Interviewer: The target is a four-helix bundle copper-binding protein from Spizellomyces.

Target sequence: MMDAKFRMKHSNSLAQCMLTCEECANRAIEENMDCYGHCKACAELCNVTMRLMSVNSMHAGETAAICAKACDHCAEMCASHKTDHCQTCAQSCREASAACRDIQAAYEKMGKK

Starting minibinder: MKTDEEVEEEILEETREALRRLSAEERAADSPEKRREVWRKEAAVILRFAERMLELLRAIEKKR

Predicted structure:
């Protein structure tokens, strides 16, 4: 459901993913790794999803669905690298993907089409 | 003159269409390399979407 407790819990998961993805993207530039674009896309979309949820935009649910896919792809790309920051990012992305699916489901119930 | 809600819908509709086309490419991909190439294209579409949405959200916040 979309009470304040729900929004805060899932925003915390998205914020953690955003921070770890930003670190991973910065390290990918320095280390010339191929995950840069995926990390940037995931981080930015986590930010957008949180902000749409905070203003209760009718588009937050669909954005969350896109975010879940982006997080899944980022997690797979990061998991292929052995560094601690990539492994941490991969785990945060898996958790964010689960949160995004919960957000999507909650908004679909409110929309009932 | 477009409302903020109309601009949000337009951005999302364009993104939806772009991702729909890339989903078809992903289903047609016959190798891991081709699938990852589709994922790179998806990431670029997602970044453009996020940039446009963040710009809109900043404009809405300035109206306060």
């Amino acid at each position: 459901m979309m009470d304040a407790k729900f929004r805060m819990k899932h925003s915390n998961s998205l914020a953690q993913c955003m921070l770890t993805c930003e670190e991973c993207a910065n390290r990918a530039i320095e280390e010339n790794m191929d995950c840069y674009g995926h990390c940037k896309a995931c981080a930015e979309l986590c930010n957008v999803t949180m902000r749409l949820m905070s203003v209760n935009s009718m588009h937050a649910g669909e954005t969350a669905a896109i975010c879940a896919k982006a997080c899944d792809h980022c997690a797979e790309m990061c998991a292929s690298h052995k560094t601690d920051h990539c492994q941490t990012c991969a785990q945060s992305c898996r958790e964010a993907s689960a949160a995004c699916r919960d957000i999507q489901a909650a908004y679909e119930k409110m929309g009932k089409k | 003159m477009k409302t903020d809600e109309e601009v949000e819908e337009e951005i999302l509709e364009e993104t939806r269409e772009a991702l729909r086309r890339l989903s078809a490419e992903e289903r047609a991909a016959d190798s891991p390399e081709k699938r990852r190439e589709v994922w790179r294209k998806e990431a670029a579409v997602i970044l453009r979407f996020a940039e446009r949405m963040l710009e809109l959200l900043r404009a809405i916040e300035k109206k306060r």

Every structure and every effect on binding here is a computed prediction, not a measurement.

What happens on mutating the binder's leucine 12 to isoleucine and leucine 57 to methionine?

Designer: Leu12, on helix 1, rests against target His59 and Glu62, and Leu57, on helix 2, against target Arg51 and Leu52. Predicted binding is reduced, so the starting design remains the baseline. Both replacements keep those partners, but binder Arg35 loses its salt bridge to target Glu76, and binder Leu54 its contact with target Arg51. Neither mutation can be blamed alone.

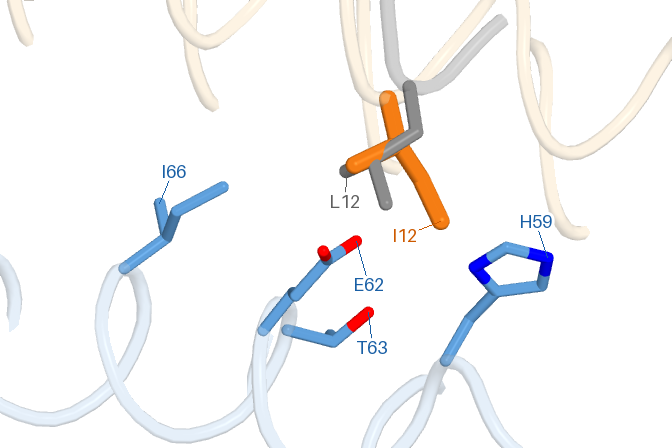
Leucine 12 to isoleucine beside target His59 and Glu62, with the old side chain gray, the new one orange and target residues blue. These views use one predicted model apiece and draw its polar contacts as dashes; the text follows the consensus of the predictions, so the two can differ.

Interviewer: What about glutamate 8 to histidine?

Designer: Glu8 hydrogen-bonds to target Ser57 and leans on target His59. Predicted binding is sharply reduced, and the binder has no reliable placement. Histidine's ring may fit poorly beside target His59, but that is an inference.

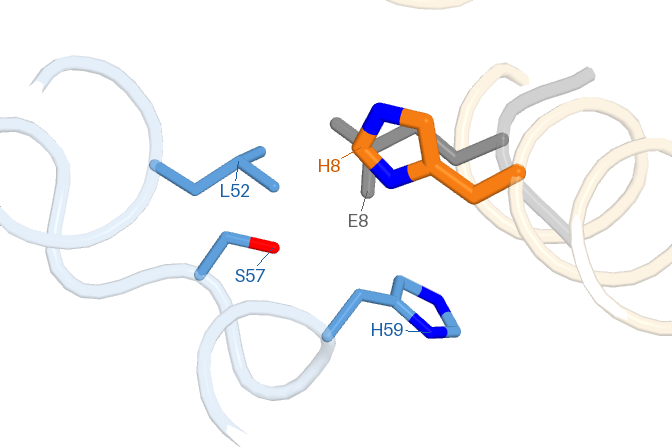
Glutamate 8 to histidine, near target Ser57 and His59.

Interviewer: And leucine 54 to valine, on helix 2?

Designer: Leu54 lies against target Val48 and Arg51. Predicted binding is essentially unchanged, and the baseline stays. The shorter valine only grazes those residues and target Asn47, suggesting that this packing contributes little.

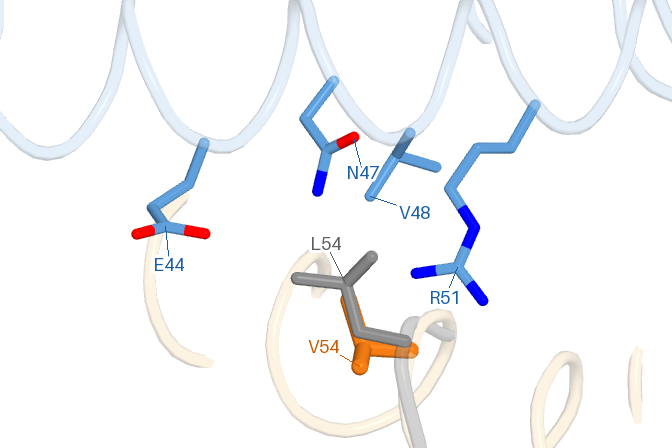
Leucine 54 to valine, near target Asn47, Val48 and Arg51.

Interviewer: How does arginine 36 to valine fare?

Designer: Arg36, on helix 2, just brushes target Met77. Predicted binding is greatly reduced, with no dependable pose. So faint a contact doesn't explain that, though valine's branched shape may unsettle the helix.

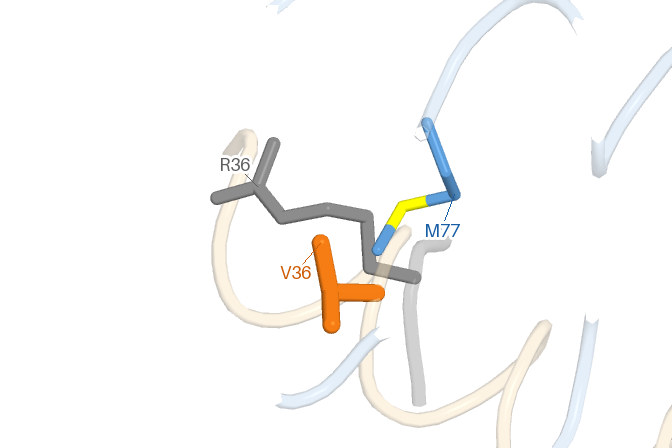
Arginine 36 to valine, beside target Met77.

Interviewer: Suppose we combine glutamate 13 to arginine, tryptophan 39 to arginine, alanine 43 to arginine and leucine 47 to glutamate?

Designer: Glu13 has no consistent partner. Trp39 meets target His73 and Glu76, Ala43 target His38, and Leu47 target Lys40, Ala41 and Glu44. This variant's predicted binding is severely reduced and its position uncertain. Putting charges into nonpolar packing sites is probably costly, because they must shed water.

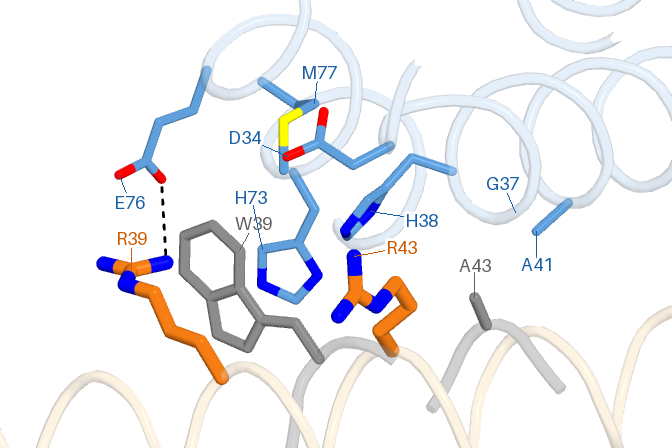
Tryptophan 39 and alanine 43 to arginine, near target His38, His73 and Glu76.

Interviewer: What of glutamate 9 to arginine, leucine 12 to isoleucine, arginine 40 to glutamate and glutamate 61 to lysine?

Designer: Glu9 hydrogen-bonds to target His59, which Leu12 also touches. Arg40 grazes target His38, and Glu61 forms a salt bridge with target Arg51. Predicted binding is strongly reduced, leaving no clear pose. Among the charge reversals, lysine facing target Arg51 is one plausible problem.

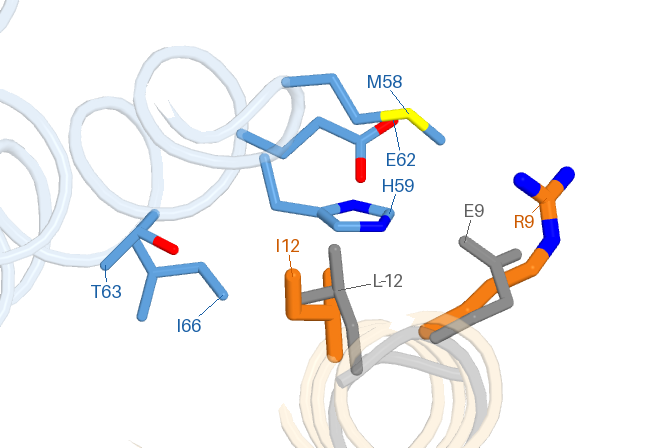
Leucine 12 to isoleucine and glutamate 9 to arginine, near target His59 and Glu62.

Interviewer: And glutamate 8 to valine, arginine 40 to leucine, leucine 57 to glutamate and glutamate 61 to leucine?

Designer: The original residues reach target Ser57 and His59, His38, Arg51 and Leu52. There is a large reduction in predicted binding, and no trustworthy complex emerges. Placing a charge against the oily target Leu52 and removing Glu61's salt bridge may both contribute.

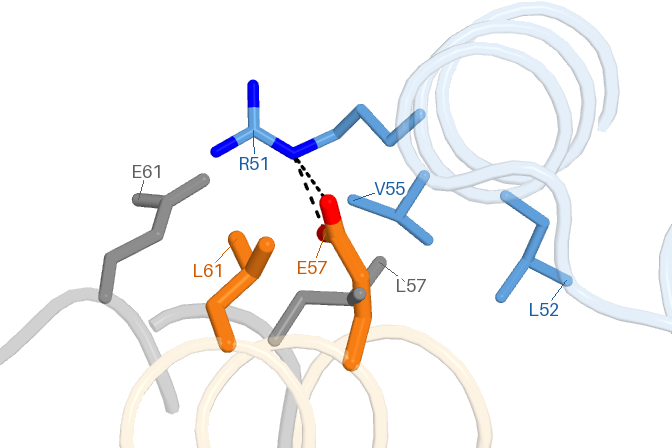
Leucine 57 to glutamate and glutamate 61 to leucine, near target Arg51 and Leu52.

Interviewer: What does isoleucine 46 to phenylalanine do?

Designer: Ile46, midway along helix 2, sits against target Ala41, Leu45 and Ile66. Predicted binding is improved, making this the baseline. The ring keeps those contacts and extends to target Lys69 and Ala70, although binder Leu19 loses touch with target Ile66. The larger side chain probably fills this mostly hydrophobic patch better.

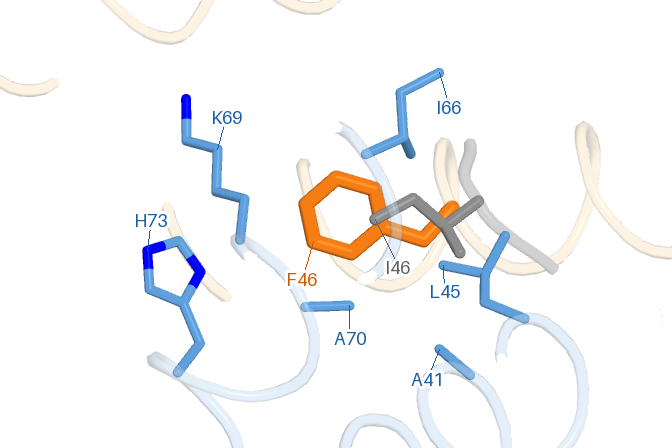
Isoleucine 46 to phenylalanine, among target Leu45, Ile66, Lys69 and Ala70.

Interviewer: From there, how about arginine 40 to isoleucine, glutamate 42 to alanine, leucine 47 to arginine and phenylalanine 49 to lysine?

Designer: Arg40 skims target Asp34 and His38, and Glu42 pairs with target Lys69. Leu47 touches target Ala41 and Glu44, while Phe49 covers target Leu45, Thr63 and Ile66. Predicted binding is heavily reduced, with the placement unresolved. Likely costs include a lost salt bridge and a charge on hydrophobic surface.

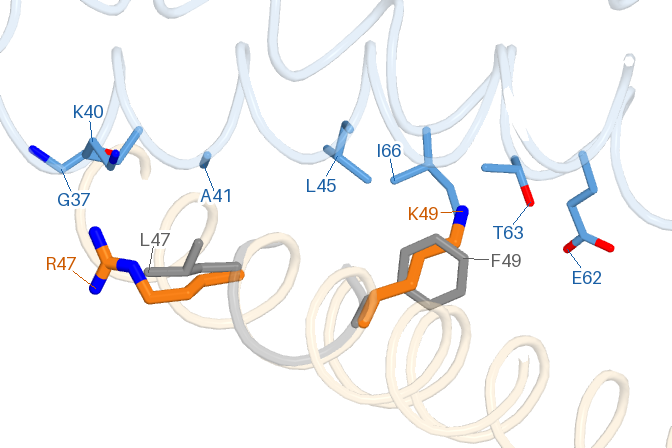
Leucine 47 to arginine and phenylalanine 49 to lysine, overlaid on the earlier pose near target Ala41, Leu45 and Ile66.

Interviewer: What about phenylalanine 46 to glutamine, leucine 47 to histidine, alanine 50 to leucine and methionine 53 to valine?

Designer: Alongside Phe46 and Leu47 on the central patch, Ala50 contacts target Glu44 and Leu45, and Met53 target Val48 and Leu52. The result is much reduced predicted binding, without a credible pose. The core turns more polar, and leucine may crowd alanine's space.

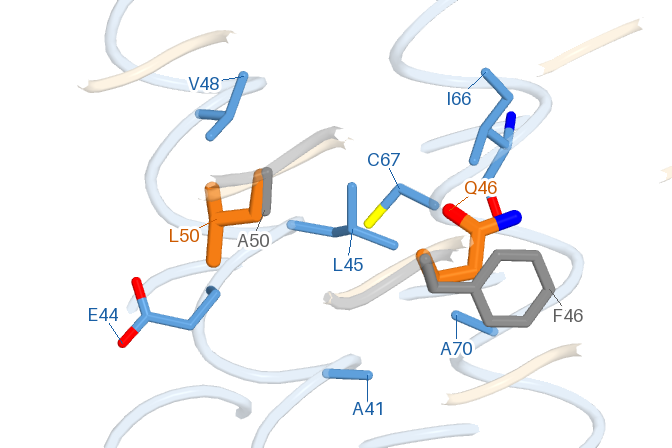
Phenylalanine 46 to glutamine and alanine 50 to leucine, overlaid on the earlier pose near target Glu44, Leu45 and Ile66.

Interviewer: And glutamate 8 to arginine, arginine 16 to aspartate, glutamate 42 to glutamine and leucine 57 to lysine?

Designer: Arg16 and Glu42 form salt bridges with target Glu62 and Lys69 respectively, while Glu8 and Leu57 have their starting partners. Predicted binding is drastically reduced, and the arrangement is unclear. Like charges may repel: aspartate near target Glu62, lysine near target Arg51.

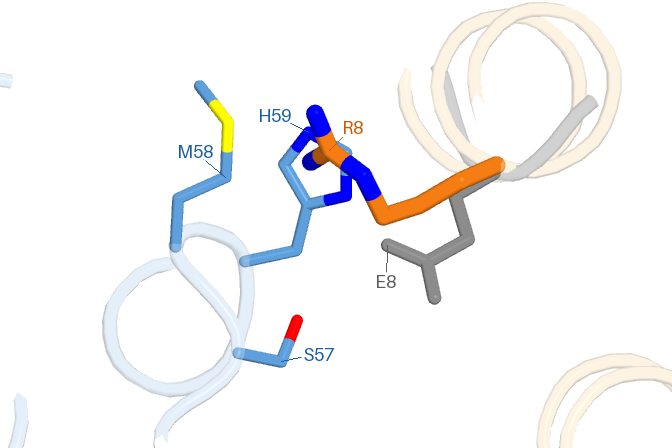
Glutamate 8 to arginine, overlaid on the earlier pose near target Ser57 and His59.

Interviewer: What follows from glutamate 8 to glutamine, phenylalanine 49 to tyrosine, leucine 54 to arginine and leucine 57 to phenylalanine?

Designer: In this baseline Leu54 touches target Val48, and the others sit as described. Predicted binding is reduced. Gln8 and Phe57 keep the old contacts, Arg54 pairs with target Glu44, and binder Arg36 and Trp39 gain contacts with target Met77 and His38. Tyr49 hydrogen-bonds to target Thr63 but leaves Ile66, and binder Ala50 loses target Leu45. Poorer central packing may outweigh the gains.

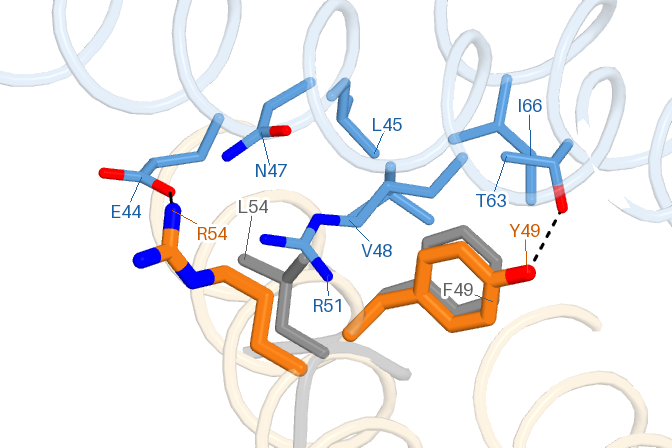
Phenylalanine 49 to tyrosine and leucine 54 to arginine, near target Glu44, Leu45 and Thr63.

Interviewer: How about phenylalanine 46 to tyrosine with phenylalanine 49 to histidine?

Designer: Both rings press on target Leu45 and Ile66. Predicted binding is steeply reduced, with no convincing placement. The replacements are aromatic but more polar, which suggests that this patch favors nonpolar rings.

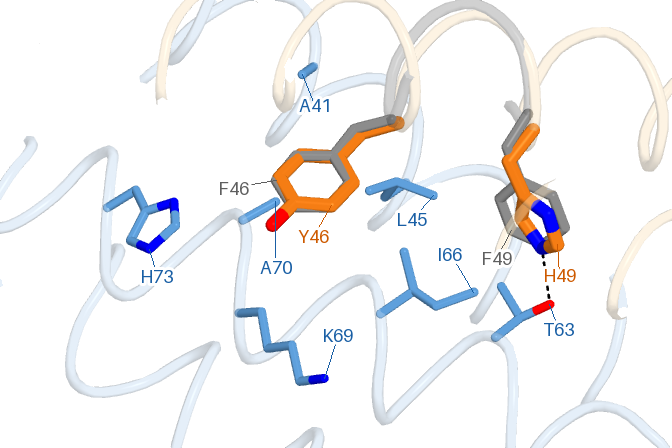
Phenylalanine 46 to tyrosine and phenylalanine 49 to histidine, overlaid on the earlier pose near target Leu45 and Ile66.

Interviewer: And arginine 36 to histidine with arginine 58 to aspartate?

Designer: Arg36 now has no stable partner, and Arg58, late in helix 2, only brushes target Arg51. The pair improves predicted binding and joins the baseline. His36 hydrogen-bonds to target Glu76 and rests on Met77, while Asp58 forms a salt bridge with target Arg51, plausibly turning repulsion into attraction. Either mutation or both could be responsible.

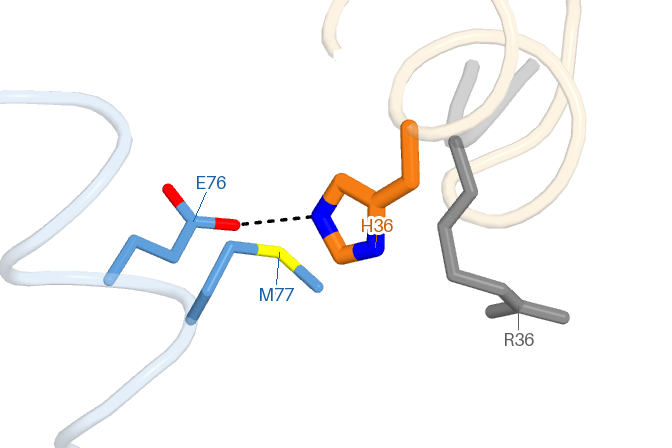
Arginine 36 to histidine, beside target Glu76 and Met77.

Interviewer: What about leucine 54 to arginine alone?

Designer: Leu54 here contacts target Val48 and Arg51. Predicted binding is about the same, so leucine stays. Arginine only skims both residues, again suggesting a tolerant position.

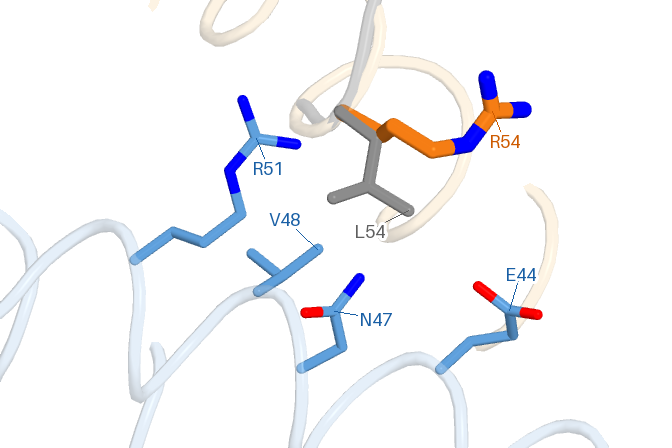
Leucine 54 to arginine, near target Val48 and Arg51.

Interviewer: And glutamate 5 to aspartate?

Designer: Glu5, early in helix 1, lightly touches target His59. The mutation leaves predicted binding effectively unchanged and isn't kept. Aspartate retains the charge and grazes target Met58 and His59, so little seems at stake.

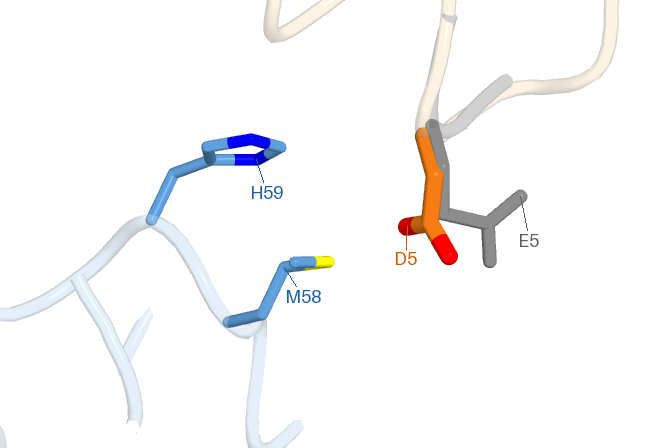
Glutamate 5 to aspartate, near target Met58 and His59.

Interviewer: What happens with glutamate 8 to glycine, arginine 40 to alanine, glutamate 51 to glutamine and leucine 54 to arginine?

Designer: Glu8 hydrogen-bonds to target Ser57 and His59, Arg40 grazes target His38, Glu51 has no regular partner, and Leu54 meets target Val48 and Arg51. Predicted binding is improved, and all four carry forward. Arg54 now forms a salt bridge with target Glu44. Gly8 scarcely reaches target His59, but binder Glu5 gains a backbone hydrogen bond to it. Ala40 and Gln51 add no contacts. Arginine 54 was neutral alone, so the combination seems to matter, and Glu8's bonds appear dispensable here.

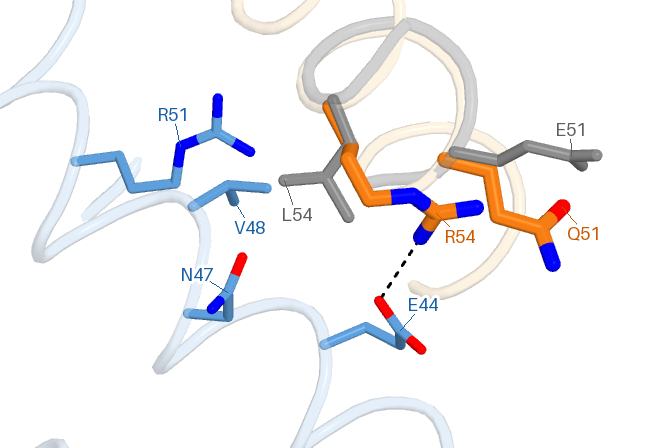
Leucine 54 to arginine and glutamate 51 to glutamine, near target Glu44 and Arg51.

Interviewer: And alanine 43 to histidine with phenylalanine 49 to tyrosine?

Designer: Ala43 lies against target His38, and Phe49 against target Leu45, Thr63 and Ile66. Predicted binding is reduced, so the baseline stands. His43 contacts target Gly37 instead, while binder Trp39 picks up target His38. Tyr49 keeps its neighbors and hydrogen-bonds to target Thr63. Bulk at 43 or a partly buried hydroxyl at 49 could be the cost.

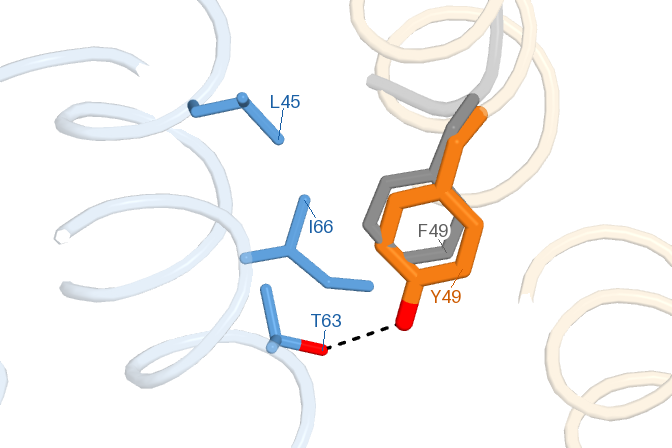
Phenylalanine 49 to tyrosine, among target Leu45, Thr63 and Ile66.

Interviewer: Which design is best overall?

Designer: That baseline, carrying Gly8, His36, Ala40, Phe46, Gln51, Arg54 and Asp58. Its predicted binding is greatly improved over the start, and its interface is modelled with confidence.

Its sequence: MKTDEEVGEEILEETREALRRLSAEERAADSPEKRHEVWAKEAAVFLRFAQRMRELLDAIEKKR

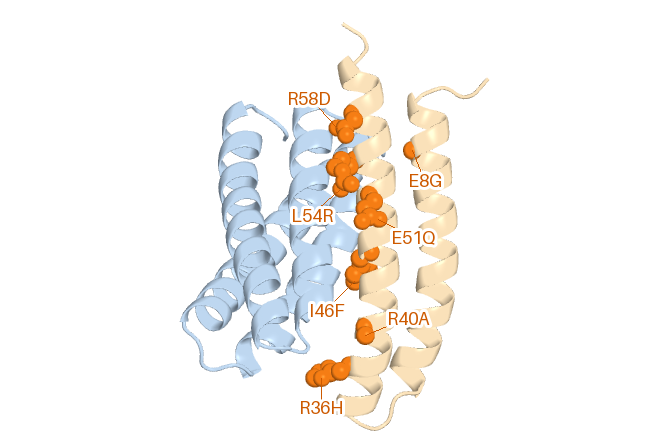
The final complex, with the target pale blue, the binder pale orange and side chains that differ from the start as orange spheres.

Interviewer: What does this target want from a binder?

Designer: The predictions favor a nonpolar face on helix 2. Phe46, the only improvement isolated to one mutation, joins Phe49 over target Leu45 and Ile66. Leu47 and the small Ala43 and Ala50 flank them, Met53 and Leu57 cover target Val48 and Leu52, and His36 and Trp39 meet target Glu76 and Met77. Helix 1 adds Leu12 against target His59.

Around that core they favor complementary charges: binder Arg16, Arg35 and Arg54 opposite target Glu62, Glu76 and Glu44, binder Glu42 opposite target Lys69, and binder Asp58 and Glu61 opposite target Arg51.

They disfavor histidine at binder position 8 and valine at 36. Judging from combined mutations, they also disfavor polar or charged core residues, bulk at 43 or 50, and reversed charges at salt bridges. Extra hydrogen bonds alone don't guarantee improved predicted binding.